# Side-chain chemistry at the interface of a minibinder and a nucleic acid-binding protein

A site that mixes exposed strand backbone, aromatic rings and long basic side chains poses a difficult chemical problem: a binder must cover the nonpolar surface without leaving buried polar groups unpaired. The target here, a nucleic acid-binding protein from Trichosporonaceae, presented such a site. All structures and effects on binding described below were computed, and are plausible estimates rather than measurements.

Target sequence: MLGLARPTLNTAKATLGQRGYAKATLIGRLGAKPEVRQAGNGKSYVTYNLAVPKPPKRNEEGEVVRDEQGYTVRDTNWFTIFNFRPTAAQYMANLEPGTQLMVEASLETRTTPTEAGNVKDLLLREISHQVVSRKKN

Starting minibinder, 63 residues: SFYENLPEGAKMLDMPFLIDKKGREGFAVYIEYRDKDGNVIVARQVYDEDDNLIFRTKRRKDQ

Predicted structure:
């Protein structure tokens, strides 16, 4: 009897069992030490900028562009990330510039009024991070 | 970290990522600082994926 132990597929897992979902996974390097700031309610939070590489540039012939030293250069997407956990300042205090992180972040929209009307942008709220290391941090 | 190789008072301008001819990953840090004579120096410091400084180049900003 082939395949008897195959699990039953539950389509509800794919759609019905979730509350709303908006999340990003980012792998990059810290541009500077994380900064501790005060919110308007007196609570502290941490913010930091993560450098994440863009795809390599290609010329009109589809070839990867190289610099004078022969490197392929990937320009950087800079992401500002906010960590609102009450303990964030403690566990992020020792992170140094250049530390490689894998960050899981929720994506939230933010609307800012301006003279030209409302501007919508994205806020990245850290869910978690891991220091990416093999033998040196 | 690359932080230990920075001149005192250096300001980081950008951190592009690099792939060498052998496909090995690394990154550059573009920095600005003042030398002992007060000149503004712009330098490019190149690191491998283990944060080892491979080499650097520099020039005076006013050139």
């Amino acid at each position: 009897m082939l395949g008897l132990a195959r699990p039953t597929l539950n389509t509800a897992k794919a759609t019905l069992g979730q509350r709303g979902y908006a999340k990003a996974t980012l792998i990059g390097r810290l541009g500077a030490k994380p900064e501790v700031r005060q919110a308007g309610n007196g609570k502290s939070y941490v913010t930091y900028n993560l450098a994440v590489p863009k795809p390599p540039k290609r010329n009109e012939e589809g070839e990867v562009v190289r610099d004078e030293q022969g490197y392929t250069v990937r320009d950087t997407n800079w992401f500002t990330i906010f960590n609102f956990r009450p303990t964030a300042a403690q566990y992020m205090a020792n992170l140094e510039p250049g530390t490689q992180l894998m960050v899981e972040a929720s994506l939230e929209t933010r609307t800012t009024p301006t003279e030209a009307g409302n501007v919508k942008d994205l806020l990245l709220r850290e869910i978690s991070h891991q220091v990416v290391s093999r033998k040196k941090n | 970290s690359f932080y230990e190789n920075l001149p005192e008072g250096a300001k980081m301008l950008d951190m592009p990522f690099l792939i060498d001819k052998k496909g090995r990953e690394g990154f550059a840090v573009y920095i600005e600082y003042r030398d002992k004579d007060g000149n503004v120096i712009v330098a490019r410091q190149v690191y491998d994926e283990d944060d080892n400084l491979i080499f650097r180049t520099k020039r005076r900003k006013d050139q």

Each variant was compared with the parent sequence, the best design at that point. Residues belong to the binder unless identified as the target's.

## The N-terminal loop and first strand

Y3R+M12Y was predicted to be severely damaging. In the parent sequence, loop residue Y3 rested on target P97, and M12 in the first strand lay against target G31 and W78. The variant could not be placed reliably, so neither mutation could be singled out.

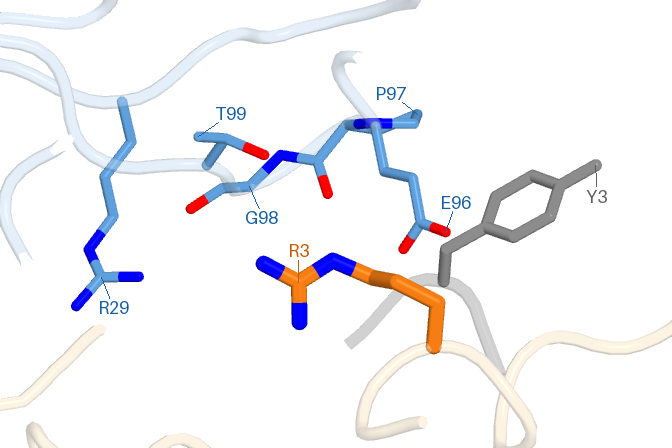
Y3R laid onto the parent pose near target P97 and G98, with the old side chain gray, the new one orange and target residues blue. These views use one predicted model apiece and draw its polar contacts as dashes; only those that persist from model to model count as bonds in the text.

With M12V alone, predicted affinity fell. Valine only grazed target G31 and no longer reached target W78, although I19 gained contact with target R74. Methionine's longer, flexible side chain probably suited the distance to the indole ring.

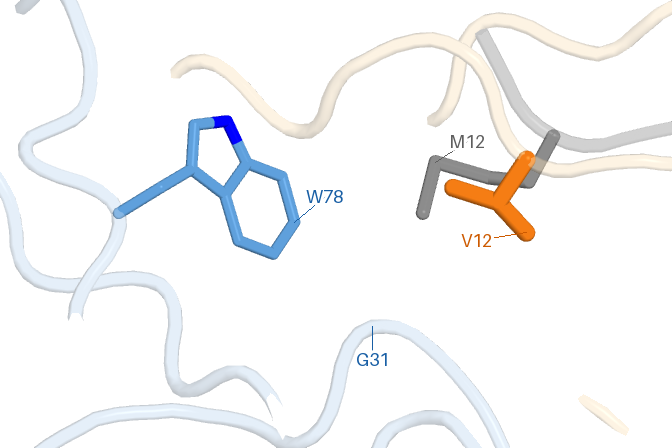
M12V beside target G31 and W78.

## The paired strands and their flanks

F27S+D51S was expected to hurt binding. Third-strand F27 had leaned on target R29, while loop residue D51 formed a salt bridge with the same arginine. S27 made no lasting contact, and S51 offered a hydrogen bond instead. Either change could have been responsible, and a new salt bridge from E25 to target R74 did not compensate.

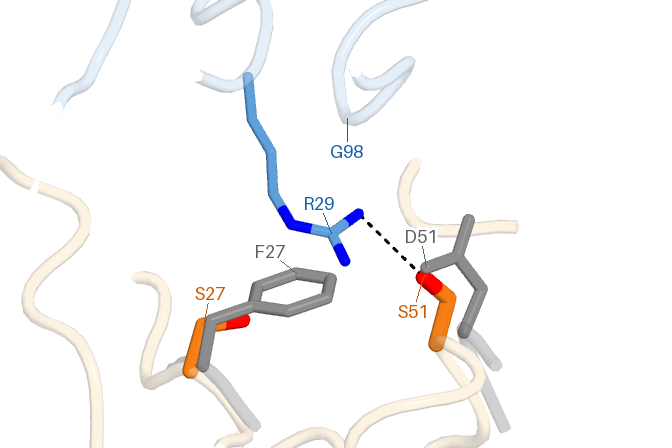
F27S and D51S with target R29 and G98.

D20E scored far below the parent sequence. D20, in the second strand, had sat against target Y71, whereas the glutamate variant had no dependable binding mode. Since the charge was unchanged, the extra methylene was the likely difficulty.

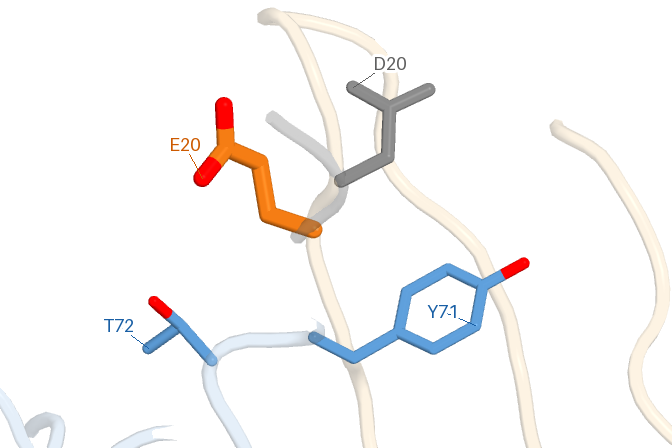
D20E laid onto the parent pose beside target Y71 and T72.

F2Y+I19V was predicted to bind worse. Y2 preserved the N-terminal loop's contacts with target P97 and G98. In the second strand, V19 kept the backbone hydrogen bond to target T72 but lost isoleucine's packing there. That loss may have mattered, though it could not be separated from the added hydroxyl at position 2.

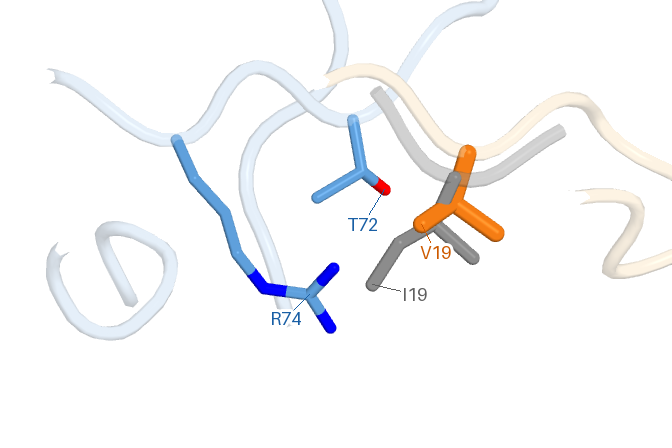
I19V near target T72 and R74.

D14S, in the first strand, lowered predicted affinity. Aspartate had hydrogen-bonded to target W78, whereas serine found no stable partner, presumably because it was too short.

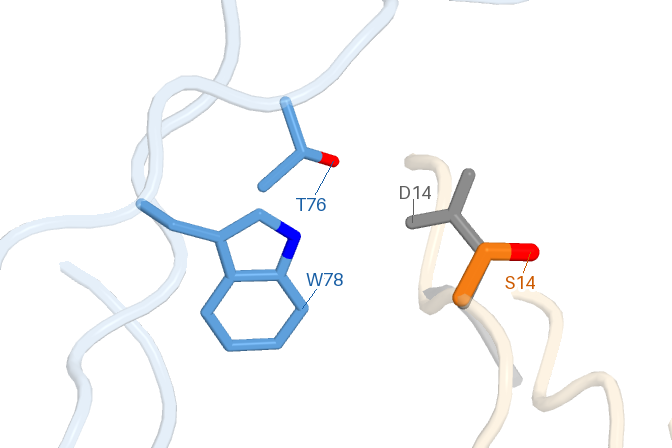
D14S with target T76 and W78.

D20N was expected to hurt greatly. As with glutamate, a complex with D20 against target Y71 gave way to an uncertain placement. Asparagine retains aspartate's approximate size without its charge, suggesting that this position needed both short reach and a carboxylate.

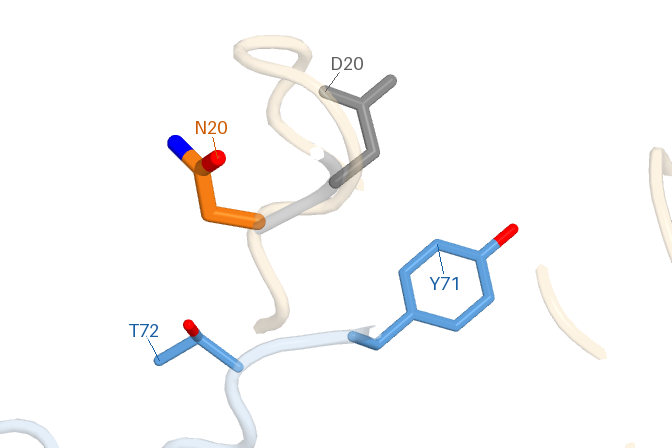
D20N laid onto the parent pose next to target Y71 and T72.

D51Y scored below the parent sequence. The salt bridge to target R29 became a hydrogen bond, and the bulky, rigid phenol may have fitted this loop position poorly.

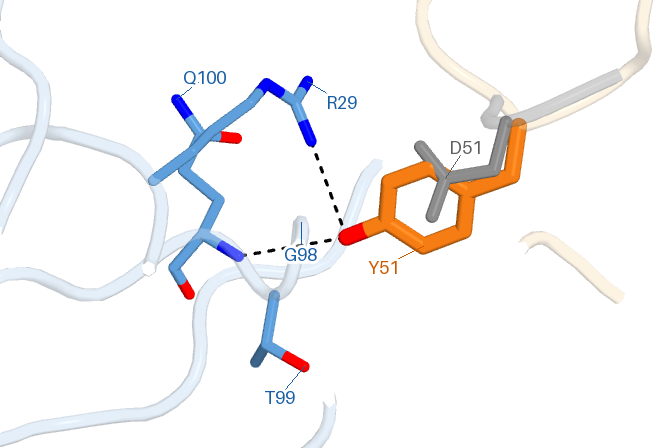
D51Y among target R29, G98, T99 and Q100.

I19T+D50E was predicted to be advantageous and became the parent sequence. T19 retained the strand pairing with target T72 and replaced isoleucine's packing with further hydrogen bonding to that residue. In the loop, position 50 merely exchanged a faint contact with target K135 for one with target K136. Elsewhere, M15 gained contact with target A51, and Y3 left target P97. Threonine, a polar residue well suited to strands, offered the likelier explanation, but was never tested alone.

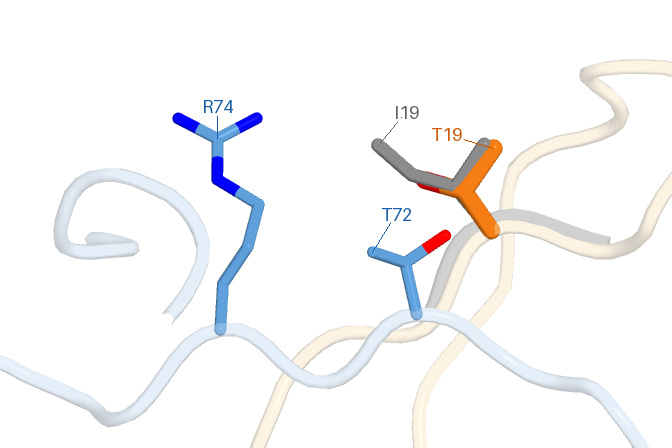
I19T alongside target T72 and R74.

## The surface around target R29 and W78

F27E sharply reduced predicted affinity. The ring that had lain against target R29 was gone, and no reliable complex emerged. Although glutamate could in principle pair with arginine, this position appeared to need a nonpolar face.

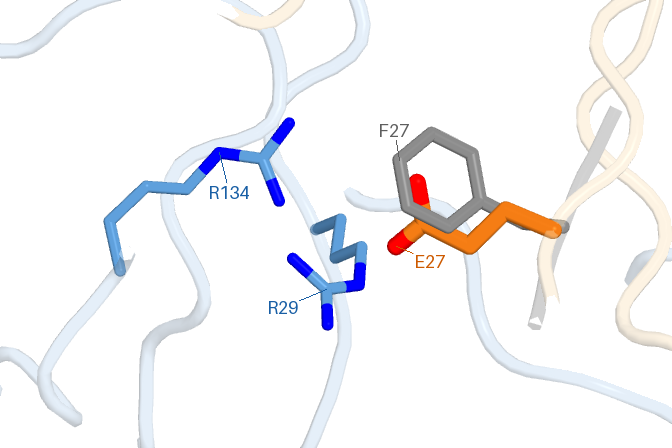
F27E near target R29 and R134.

D14Y was predicted to bind far worse. Its hydrogen bond moved from target W78 to target D75, and neighbouring M15 lost contact with target A51. The large ring may have disturbed the seating of this segment.

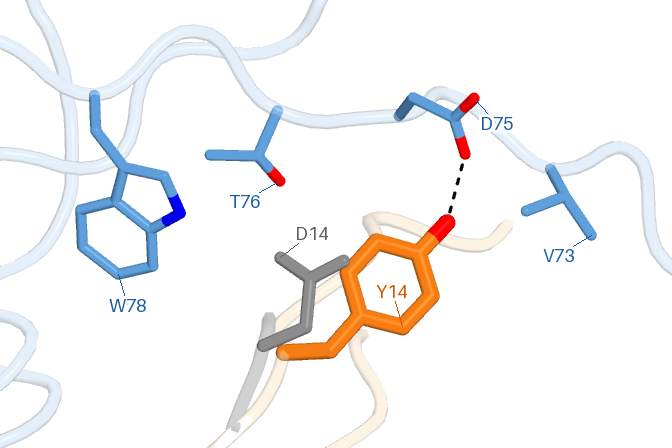
D14Y with target D75, T76 and W78.

F2P+E49L, which altered two loops, was expected to be very damaging. Proline gave up phenylalanine's packing on target P97 and G98, although Y3 returned to target P97. Position 49 traded a marginal contact with target R29 for a backbone hydrogen bond to target R134. Losing the aromatic ring was a plausible cause, but the two effects were not separated.

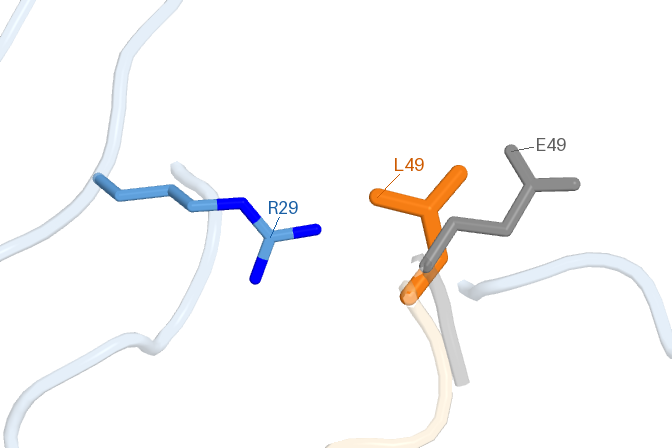
E49L near target R29.

D51A raised predicted affinity and was carried forward. Alanine only brushed target R29 and K135, so the salt bridge disappeared, as did the bond from D14 to target W78. Meanwhile, E49 gained a backbone hydrogen bond to target R29. The carboxylate at position 51 may have cost more in lost hydration than it returned, or its removal may have let the loop settle differently.

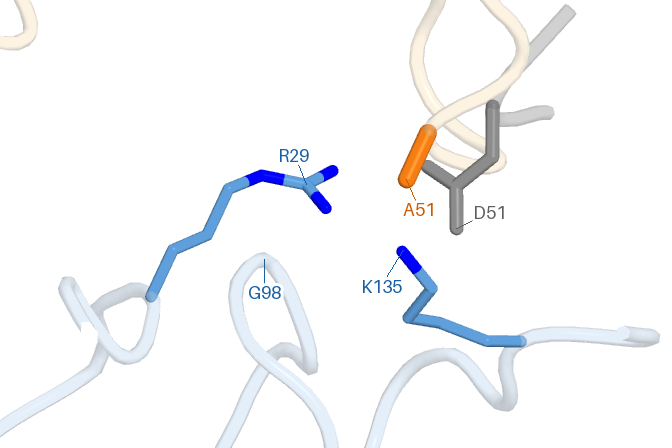
D51A with target R29, G98 and K135.

F27W scored below this new parent sequence. Tryptophan still rested on target R29, so the contacts did not explain the decline. Together with the serine and glutamate variants, it suggested a preference for a ring of phenylalanine's size.

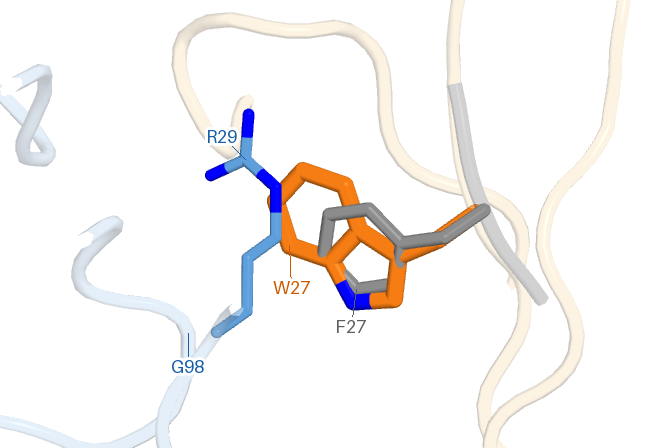
F27W beside target R29 and G98.

## The strand bearing target Y71 and R74

F55K, in the fifth strand, was predicted to be tolerated, with essentially no change, and was not retained. Phenylalanine had packed against target Q69 and Y71, whereas lysine only skimmed target Q69. That aromatic contact therefore seemed dispensable.

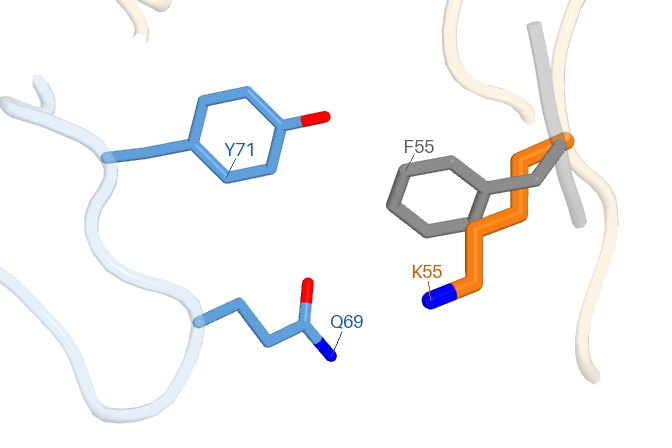
F55K with target Q69 and Y71.

For F17I+E49H, predicted affinity fell steeply. Second-strand F17 had nestled among target R29, A51, V52 and P53. Isoleucine kept the backbone pairing with target R74 but packed only against target P53. H49 lost the loop's backbone bond to target R29, and more distant contacts with target Q69 and Y71 also lapsed. An underfilled hydrophobic patch was a reasonable explanation, although both mutations removed interactions.

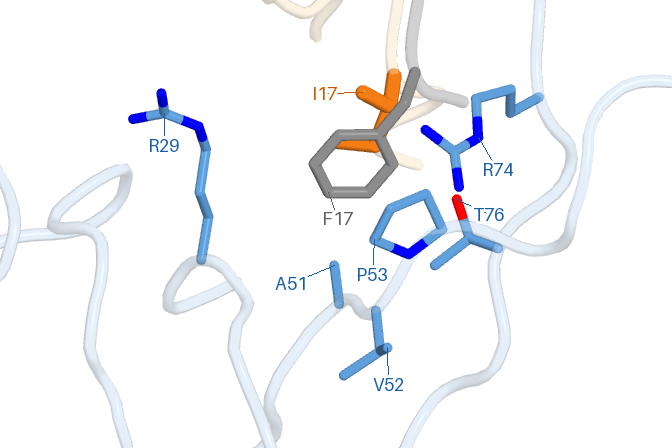
F17I among target R29, A51, V52, P53 and R74.

## The loops and margins of the interface

A51I, in the binder's loop, was expected to help and joined the parent sequence. Where alanine had scarcely met the target, isoleucine packed against target G98, R134 and K135 and made a backbone hydrogen bond to target K135. The bond from D14 to target W78 also returned. Arginine and lysine carry long hydrocarbon stems, which probably explained how an aliphatic side chain could suit such basic surroundings.

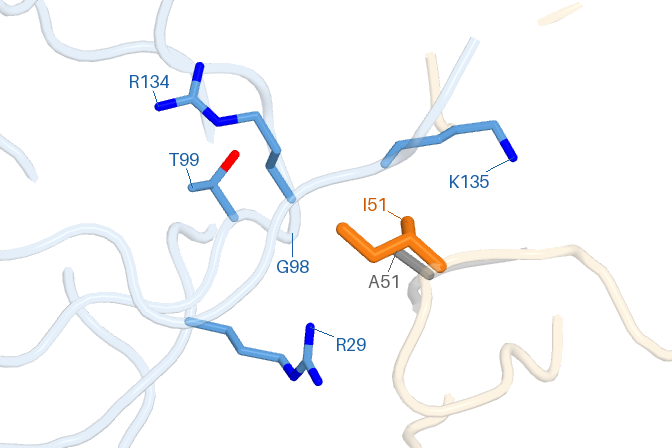
Binder mutation A51I with target G98, R134 and K135.

P16D+R44M was predicted to be strongly damaging. Loop residue P16 had made only glancing contacts, while D16 lay against target V73 and brought its negative charge close to target D75. In the fourth strand, M44 lost arginine's salt bridge to target D67 and hydrogen bond to target Q69. L18 and F55 also separated from target Y71. Charge repulsion and the loss of a polar anchor could each have contributed.

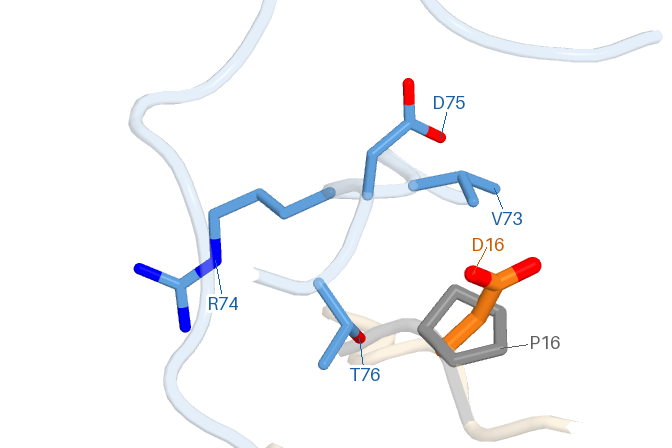
P16D near target V73, R74, D75 and T76.

## The interface as a whole

The best design carried I19T+D50E+D51I relative to the start, with position 51 reached by way of alanine. It was predicted to bind far better than the starting minibinder, and its interface was modelled with confidence.

Final sequence: SFYENLPEGAKMLDMPFLTDKKGREGFAVYIEYRDKDGNVIVARQVYDEEINLIFRTKRRKDQ

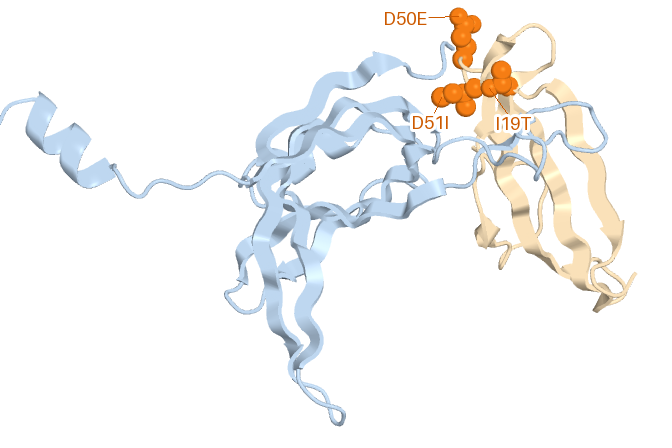
The final complex, with the target pale blue, the binder pale orange and the side chains that differ from the start as orange spheres.

The predictions favored a binder whose second strand paired with the target backbone, through F17 at target R74 and T19 at target T72. Nonpolar side chains surrounded this pairing: a long methionine at position 12 reached target W78, F17 covered target A51 and P53, and F27 lay against target R29. F2 on target P97 and R44 opposite target D67 also appeared worth keeping, although the evidence for them, as for F17 and T19, came only from paired mutations. M15 and L18 contributed packing but were never varied, while F55 tolerated lysine.

The modelled value of charge depended on position. Aspartate was preferred at positions 14 and 20, whereas position 51 favored an aliphatic residue, best of all isoleucine, over a salt bridge. The predictions argued against shortening M12, replacing F27 with an acid or a larger ring, placing tyrosine at position 14 or 51, and making even conservative changes to D20. More tentatively, they disfavored an acid at position 16, next to target D75.